# Fitting a minibinder to a Desulfovibrio TNase-like domain

The target, a TNase-like domain-containing protein from Desulfovibrio, poses a problem of mixed chemistry. Its site combines an exposed strand, whose backbone needs hydrogen-bond partners, with nonpolar helical surfaces and arginine-bearing loops. An 86-residue minibinder must satisfy the polar groups while shielding the nonpolar ones from water.

Target sequence: MSGTPSKDRYGRTLARLVLPQGSNVAEILVSEGYAMVYWHADVPRRIFENLLELQRDAVKGRVGMWQVVDIISKRSDTYVGNRKSKRLFTFMCDGSGQISAKNRIEFRNVEQAFDMGFAPARHCRIWPDQ

Starting binder: QNAYPPKLPPKGAADELPDDKFSPLSDSKTPIKVIYPLKDNPGDPDDPNAIIENGELVKFGIDDKDRLYVVLRIDGKEQIFYLTSD

The predicted pose of the binder on its target:
């Protein structure tokens, strides 16, 4: 009856760590702004959406890493995203011009992008001091 | 933890977290339930057939590649669990 544990795309065994209060560690990290949510197609949508809701609260409260949102928002950047990959680009960033028209979305500001589950593409310099 | 939270923010942002916000992970011997979702049902955290182990917290830290991790003692052996993806 025992099944085979799940693995991620790199072959690592997946595990959820649950505290006595019933919260798991991922939820605490996101709620306290120590980590942000990245969409991946092999992550169950329900898990992504639950974590994203917690991220929205952390962003609104400027908790942890999200203290930088006001700094980022002072920039005169245009933010664009790819609906399929959930990756975020600035207009000047390599890769922003390769987003197909059906997948392209523009944001009023970076906070809207984070609220919709978009996260910076690796080569875009969106975070301060990158 | 393997819901694949995003990477850590740049170093300066992380330094501004109050220590008490991480208090649930600062107390050694905290009991932690480890749930391994099964390959055939990877998206269901409530799968009654998921493999469950009981561990206790030994350490929470950040390694030299800026990965958050915990060390749990499970059945007398220490095991490392990474909390953020590369």
């Amino acid at each position: 009856m025992s099944g085979t544990p799940s693995k991620d795309r790199y072959g690592r065994t997946l595990a959820r760590l649950v505290l006595p209060q019933g919260s798991n560690v991922a939820e605490i990290l996101v709620s306290e702004g120590y980590a942000m949510v990245y969409w991946h197609a092999d992550v169950p949508r329900r898990i992504f959406e639950n974590l994203l809701e917690l991220q929205r609260d952390a962003v609104k409260g400027r908790v942890g890493m999200w203290q930088v949102v006001d700094i980022i928002s002072k920039r005169s950047d245009t933010y664009v995203g790819n609906r399929k990959s959930k990756r975020l680009f600035t207009f000047m960033c390599d890769g922003s011009g390769q987003i197909s028209a059906k997948n392209r979305i523009e944001f009023r500001n970076v906070e809207q992008a984070f609220d919709m589950g978009f996260a910076p593409a690796r080569h875009c310099r969106i975070w301060p001091d990158q | 933890q393997n819901a694949y939270p995003p990477k850590l923010p740049p170093k300066g942002a992380a330094d501004e977290l109050p220590d008490d916000k991480f208090s649930p992970l600062s107390d050694s011997k905290t009991p932690i339930k480890v749930i391994y979702p099964l390959k055939d049902n990877p998206g269901d955290p409530d799968d009654p057939n998921a493999i469950i182990e009981n561990g206790e917290l030994v350490k929470f830290g950040i390694d030299d590649k800026d990965r958050l991790y915990v060390v749990l003692r499970i059945d007398g052996k220490e095991q490392i669990f990474y909390l953020t993806s590369d």

All structures and effects described here are computed predictions, plausible but untested by experiment. Each mutant is made from, and compared with, the working design, which is initially the starting binder. Mutations always refer to the binder.

## I62M+L68V

The predicted effect of I62M+L68V is that binding gets neither stronger nor weaker. Strand position 62 has no steady target contact with either side chain. Binder L68 rests on target L29, whereas the shorter valine only grazes L29, Y34 and A35. Binder L25 gains contact with target I28 and L29, perhaps compensating. Neither mutation is kept.

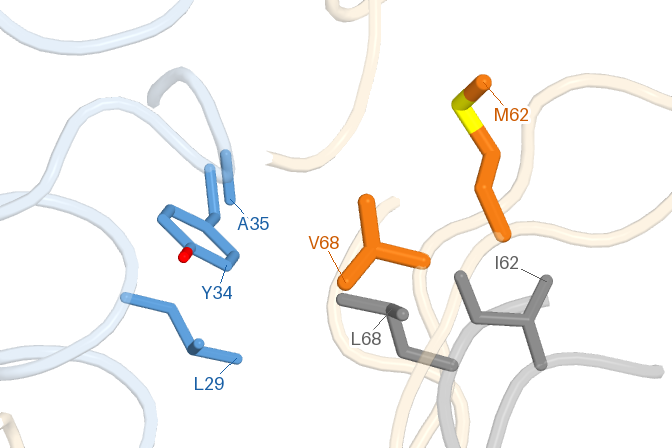
L68V and I62M with target L29, Y34 and A35; old side chains are gray, new ones orange and target residues blue. Only one of the repeated predictions is pictured each time, with dashes for its possible hydrogen bonds; some don't hold up in repeat predictions, and the text doesn't count them.

## L17N+L68Y

The L17N+L68Y mutant shows poorer predicted binding and is set aside. The loop leucine at 17 lies against target Y34 and G64, contacts that polar asparagine gives up. Tyrosine at 68 meets target Y34 instead of L29, and binder D44 loses its salt bridge to target R46. Reduced nonpolar burial is a plausible cause.

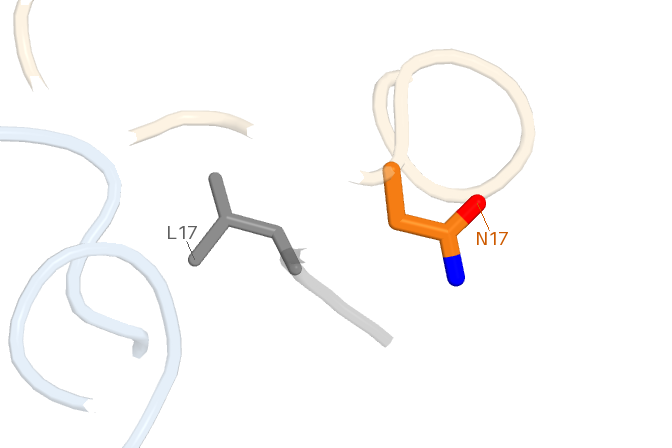
L17N, with the old binder overlaid on the new pose and no target residue near enough to draw.

## A3R+L72W

Model output for A3R+L72W predicts severely impaired binding, with no reliable placement on the target. The original strand residues A3 and L72 only brush target R16 and L17, respectively. Both replacements are much larger and may crowd the interface or the binder's own fold. The mutant is dropped.

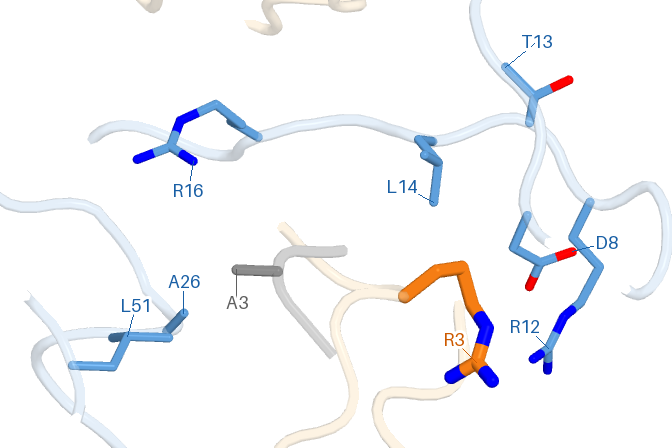
A3R overlaid on the earlier pose, among target residues including R12, T13, L14 and R16.

## K7R+L83H

Here K7R+L83H is examined. Predicted binding is greatly diminished, and the complex cannot be modelled with confidence. Arginine retains the positive charge that loop residue K7 holds near target R122. Histidine replaces a loop leucine nestled against target V25 and L29, a nonpolar surface that probably suits it poorly. The working design stands.

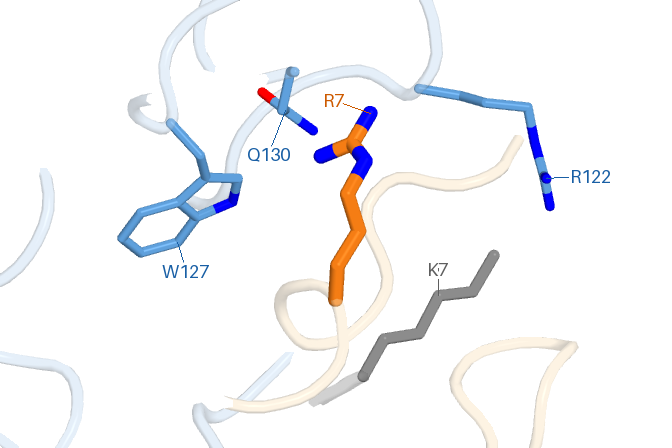
K7R overlaid on the earlier pose, with target R122, W127 and Q130.

## P10F+A14E

As a result of P10F+A14E, much predicted affinity is lost, and no dependable pose remains. Binder P10 sits against target W127, while A14 has no steady contact. Proline both stiffens a loop and stacks well on aromatic rings, so its removal may cost twice, though the added charge could also contribute. Both mutations are discarded.

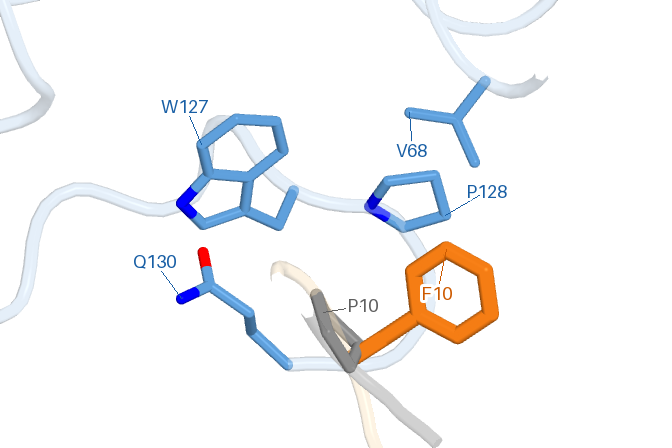
P10F with target V68, W127, P128 and Q130.

## L17G+K39Y

With L17G+K39Y, predicted binding weakens sharply and the binder's position becomes uncertain. Glycine removes the side chain that covers target Y34 and G64. Loop residue K39 hydrogen-bonds to target T4 and S6 through its backbone, which tyrosine could also do. Suspicion therefore falls on position 17, as with L17N, but neither mutation is isolated. The pair is not kept.

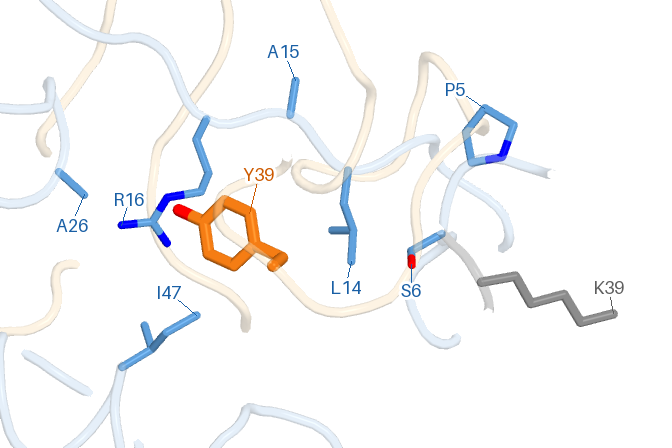
K39Y overlaid on the earlier pose, with target residues including P5, S6, L14 and R16.

## F22W+P31K

The expected effect of F22W+P31K is little change in binding, so the working design stays. In the binder's helix, tryptophan at 22 touches target I28 and L29, where phenylalanine touches L29 and Y34. Lysine at strand position 31 keeps only a glancing version of proline's contact with target P20. Exchanging one nonpolar contact for another appears tolerable at 22.

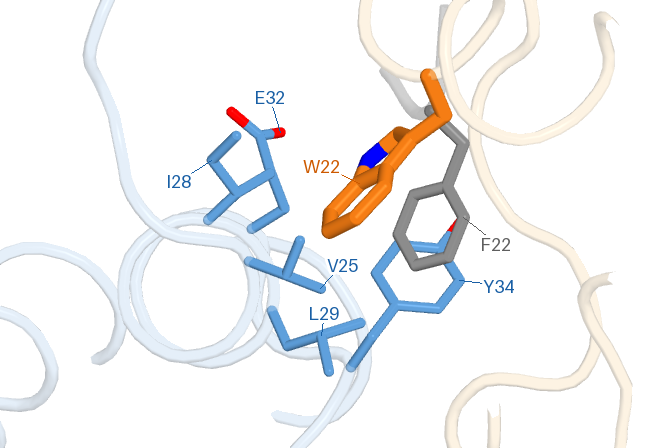
F22W with target V25, I28, L29, E32 and Y34.

## K21R+F22V

The K21R+F22V mutant shows poorer modelled binding and is passed over. Both helix positions disengage: arginine loses lysine's contact with target E32, and valine loses phenylalanine's with L29 and Y34. Valine is short and a poor helix former, which may explain the retreat. Other binder residues pick up target I28 and L29, apparently without making up the loss.

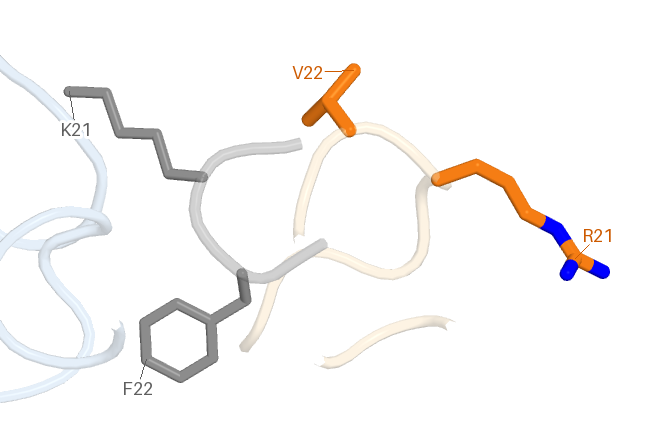
F22V and K21R, with the old binder overlaid on the new pose and no target residue within drawing range.

## L25A+L72Q

Model output for L25A+L72Q shows much weaker predicted binding, without a trustworthy pose. Alanine trims the helix leucine that meets target V25. Glutamine puts a polar group at strand position 72, which scarcely reaches target L17 and may matter more for folding. Either could be responsible, and neither is retained.

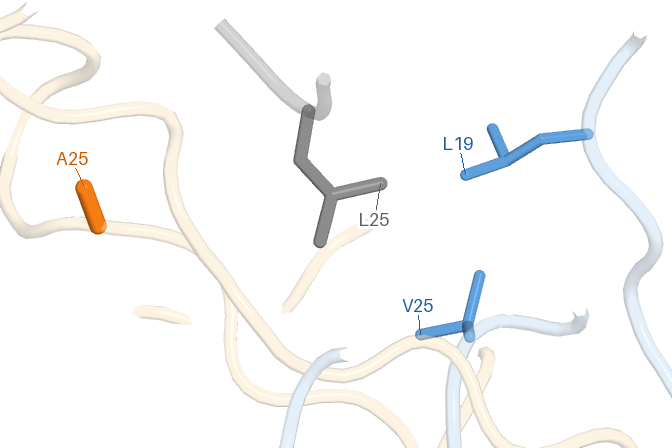
L25A overlaid on the earlier pose, with target L19 and V25.

## F22L+K39E

Here F22L+K39E is examined. Predicted binding is enhanced, and this mutant becomes the working design. Leucine at 22 settles on target I28 in place of L29 and Y34. It is longer than valine and favors helices, so it may fit this aliphatic surface well. Glutamate at 39 preserves the backbone hydrogen bonds to target T4 and S6 but adds no salt bridge. The contacts alone do not explain the gain.

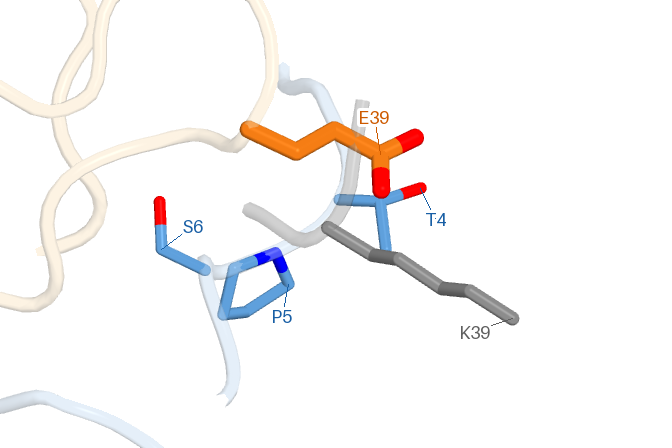
K39E with target T4, P5 and S6.

## P5F+E39K

As a result of P5F+E39K, predicted affinity is essentially neither gained nor lost. Loop position 5 trades marginal contact with target M36 and L51 for marginal contact with Y38. Restoring lysine at 39 leaves its hydrogen bonds intact. This hints that F22L drives the preceding gain, although P5F could mask a charge effect. The working design keeps P5 and E39.

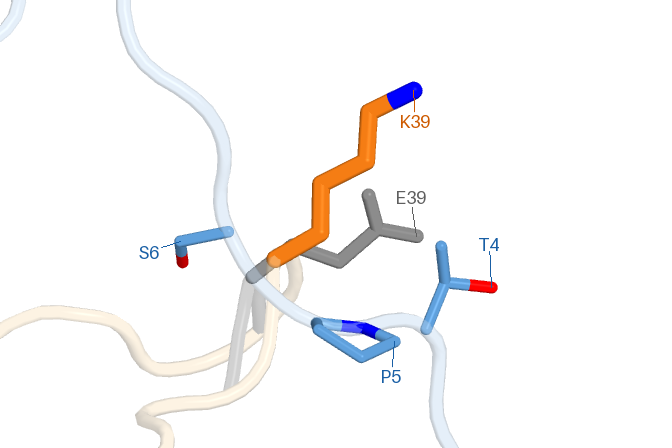
E39K with target T4, P5 and S6.

## P6I+G43N

With P6I+G43N, predicted binding improves, and both loop mutations enter the working design. Proline at 6 by now only skims target L51, whereas isoleucine lies against A26, A35 and M36, probably burying more nonpolar surface. Glycine at 43 makes only faint contacts, but asparagine hydrogen-bonds to the backbone of target R45 and R46. Binder Q1 and N2 also gain hydrogen bonds to target T13. The benefit cannot be assigned to one mutation.

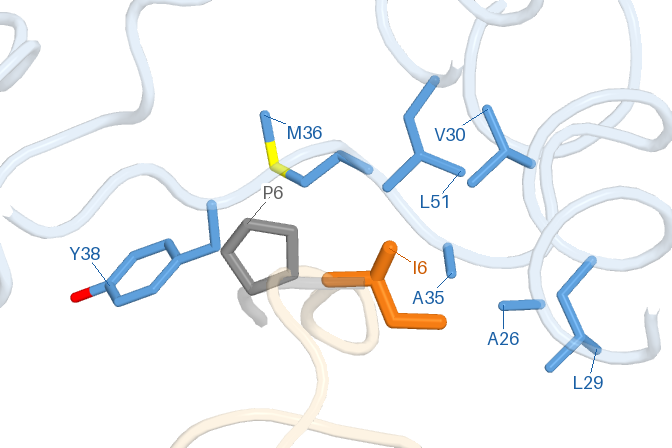
P6I with target residues including A26, A35 and M36.

## I32V+L38F

The predicted effect of I32V+L38F is that binding gets weaker, so the pair is not adopted. Valine at strand position 32 still reaches target L17, but phenylalanine at loop position 38 loses leucine's contact with target G3. Binder Q1 and N2 also lose hydrogen bonds to target T13, suggesting that the disturbance spreads along the interface.

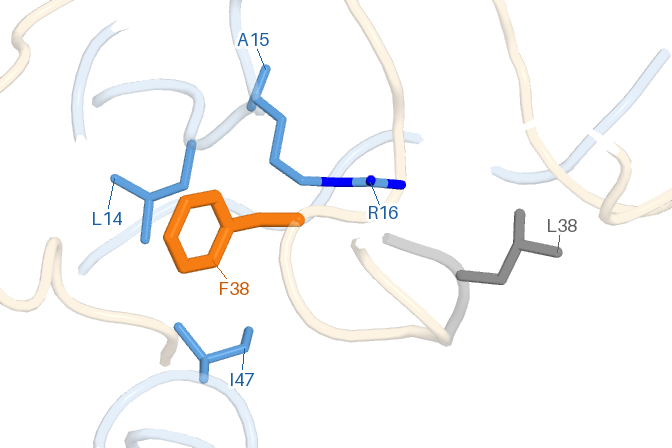
L38F, with the old binder overlaid on the new pose, and target L14, A15, R16 and I47.

## L25V+I35F

The L25V+I35F mutant shows far poorer predicted binding, has no credible pose and is abandoned. Binder L25 covers target L19 and V25. Binder I35 pairs with the backbone of target R16 and lies against R16 and V18. Valine may fall short in the helix, or the aromatic ring may crowd the paired strands.

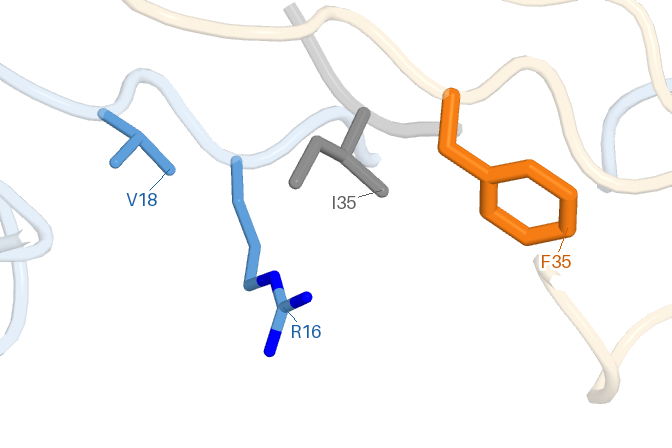
I35F overlaid on the earlier pose, with target R16 and V18.

## K33V+E39T

Model output for K33V+E39T predicts strongly impaired binding and a shifted pose. Valine at 33 keeps the strand's backbone bond to target V18. Threonine at 39, however, bonds to the target T4 backbone through its side chain, replacing the backbone pairing that both lysine and glutamate allow. That switch may displace the binder, whose Q1 and N2 lose bonds to target T13. The working design is unchanged.

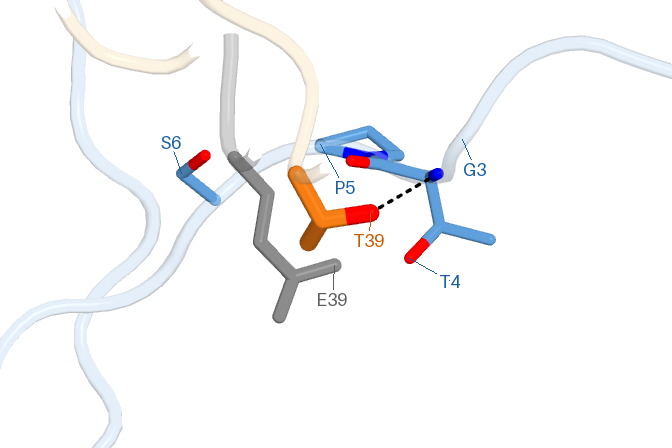
E39T, with the old binder overlaid on the new pose, and target G3, T4, P5 and S6.

## Q1E+N2Y

Here Q1E+N2Y is examined. Modelled binding is diminished, and the mutant is left behind. Glutamate at 1 keeps backbone pairing with target T13 and touches R12 without forming a salt bridge. Tyrosine at 2 merely rests on T13, whereas asparagine hydrogen-bonds to T13 and the backbone of L14 and A15. A small amide seems better suited to these polar groups.

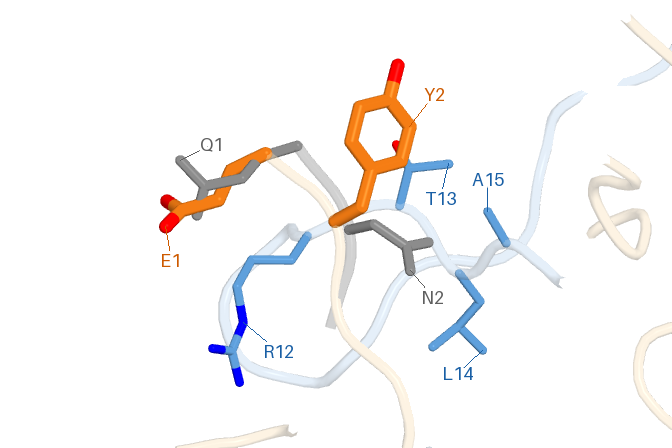
N2Y and Q1E with target R12, T13, L14 and A15.

## P5W+L25I

As a result of P5W+L25I, predicted affinity is lost, and neither mutation is carried forward. Tryptophan keeps proline's contacts with target Y38 and V43 and adds R16, P44 and I47. Isoleucine at 25 still meets target L19 and V25. Yet the hydrogen bonds from binder Q1 to target T13 disappear, so the added bulk may come at the expense of polar fit.

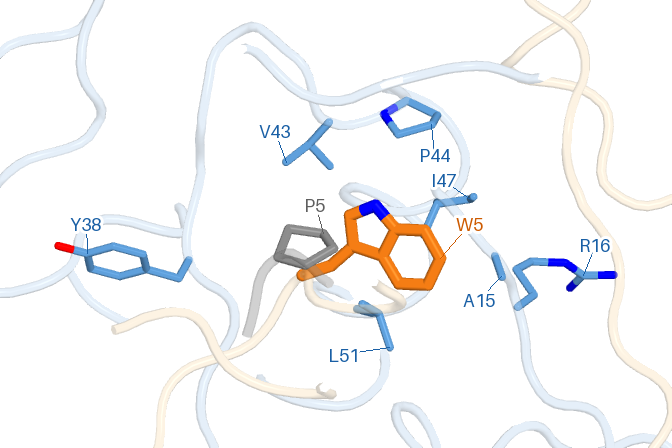
P5W with target residues including R16, Y38, V43, P44 and I47.

## The design with P6I+F22L+K39E+G43N

The best design overall carries these four mutations. It is predicted to bind far better than the starting binder, with a confidently modelled interface.

Final binder: QNAYPIKLPPKGAADELPDDKLSPLSDSKTPIKVIYPLEDNPNDPDDPNAIIENGELVKFGIDDKDRLYVVLRIDGKEQIFYLTSD

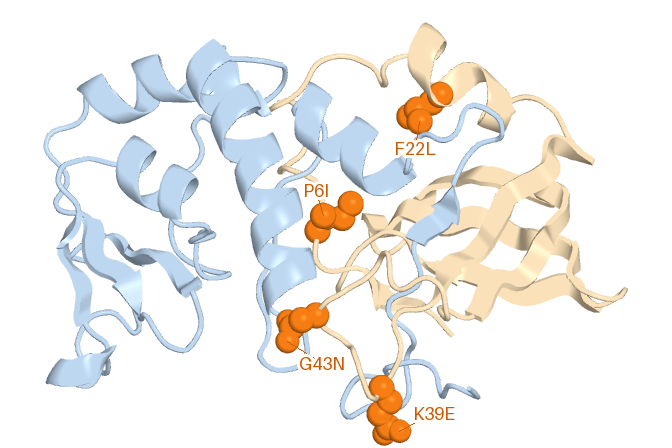
The final complex, with the target pale blue, the binder pale orange and side chains that differ from the start as orange spheres.

## What the target wants

The predictions favor a framework of backbone hydrogen bonds: binder positions 33 and 35 with target V18 and R16, 37 and 39 with target S6 and T4, and the binder's N-terminal stretch with target T13, M36 and Y38. Asparagines at 2 and 43 add side-chain bonds to the target backbone. Position 39 appears to accept either lysine or glutamate.

Around this framework, the predictions favor medium-sized nonpolar side chains: binder I6 on target A26, A35 and M36, L17 on target Y34, L22 on target I28, and L25 and L83 around target V25. Binder P10 rests on target W127, and K21 forms a salt bridge with target E32.

Because mutations come in pairs, the cautions are provisional. The predictions argue against glycine or asparagine at 17, valine at 22, threonine at 39, alanine or β-branched residues at 25, and tryptophan or glutamine at 72. They also discourage aromatic bulk at 2, 10, 35 and 38, and tryptophan at 5, where a larger contact area brings no predicted advantage.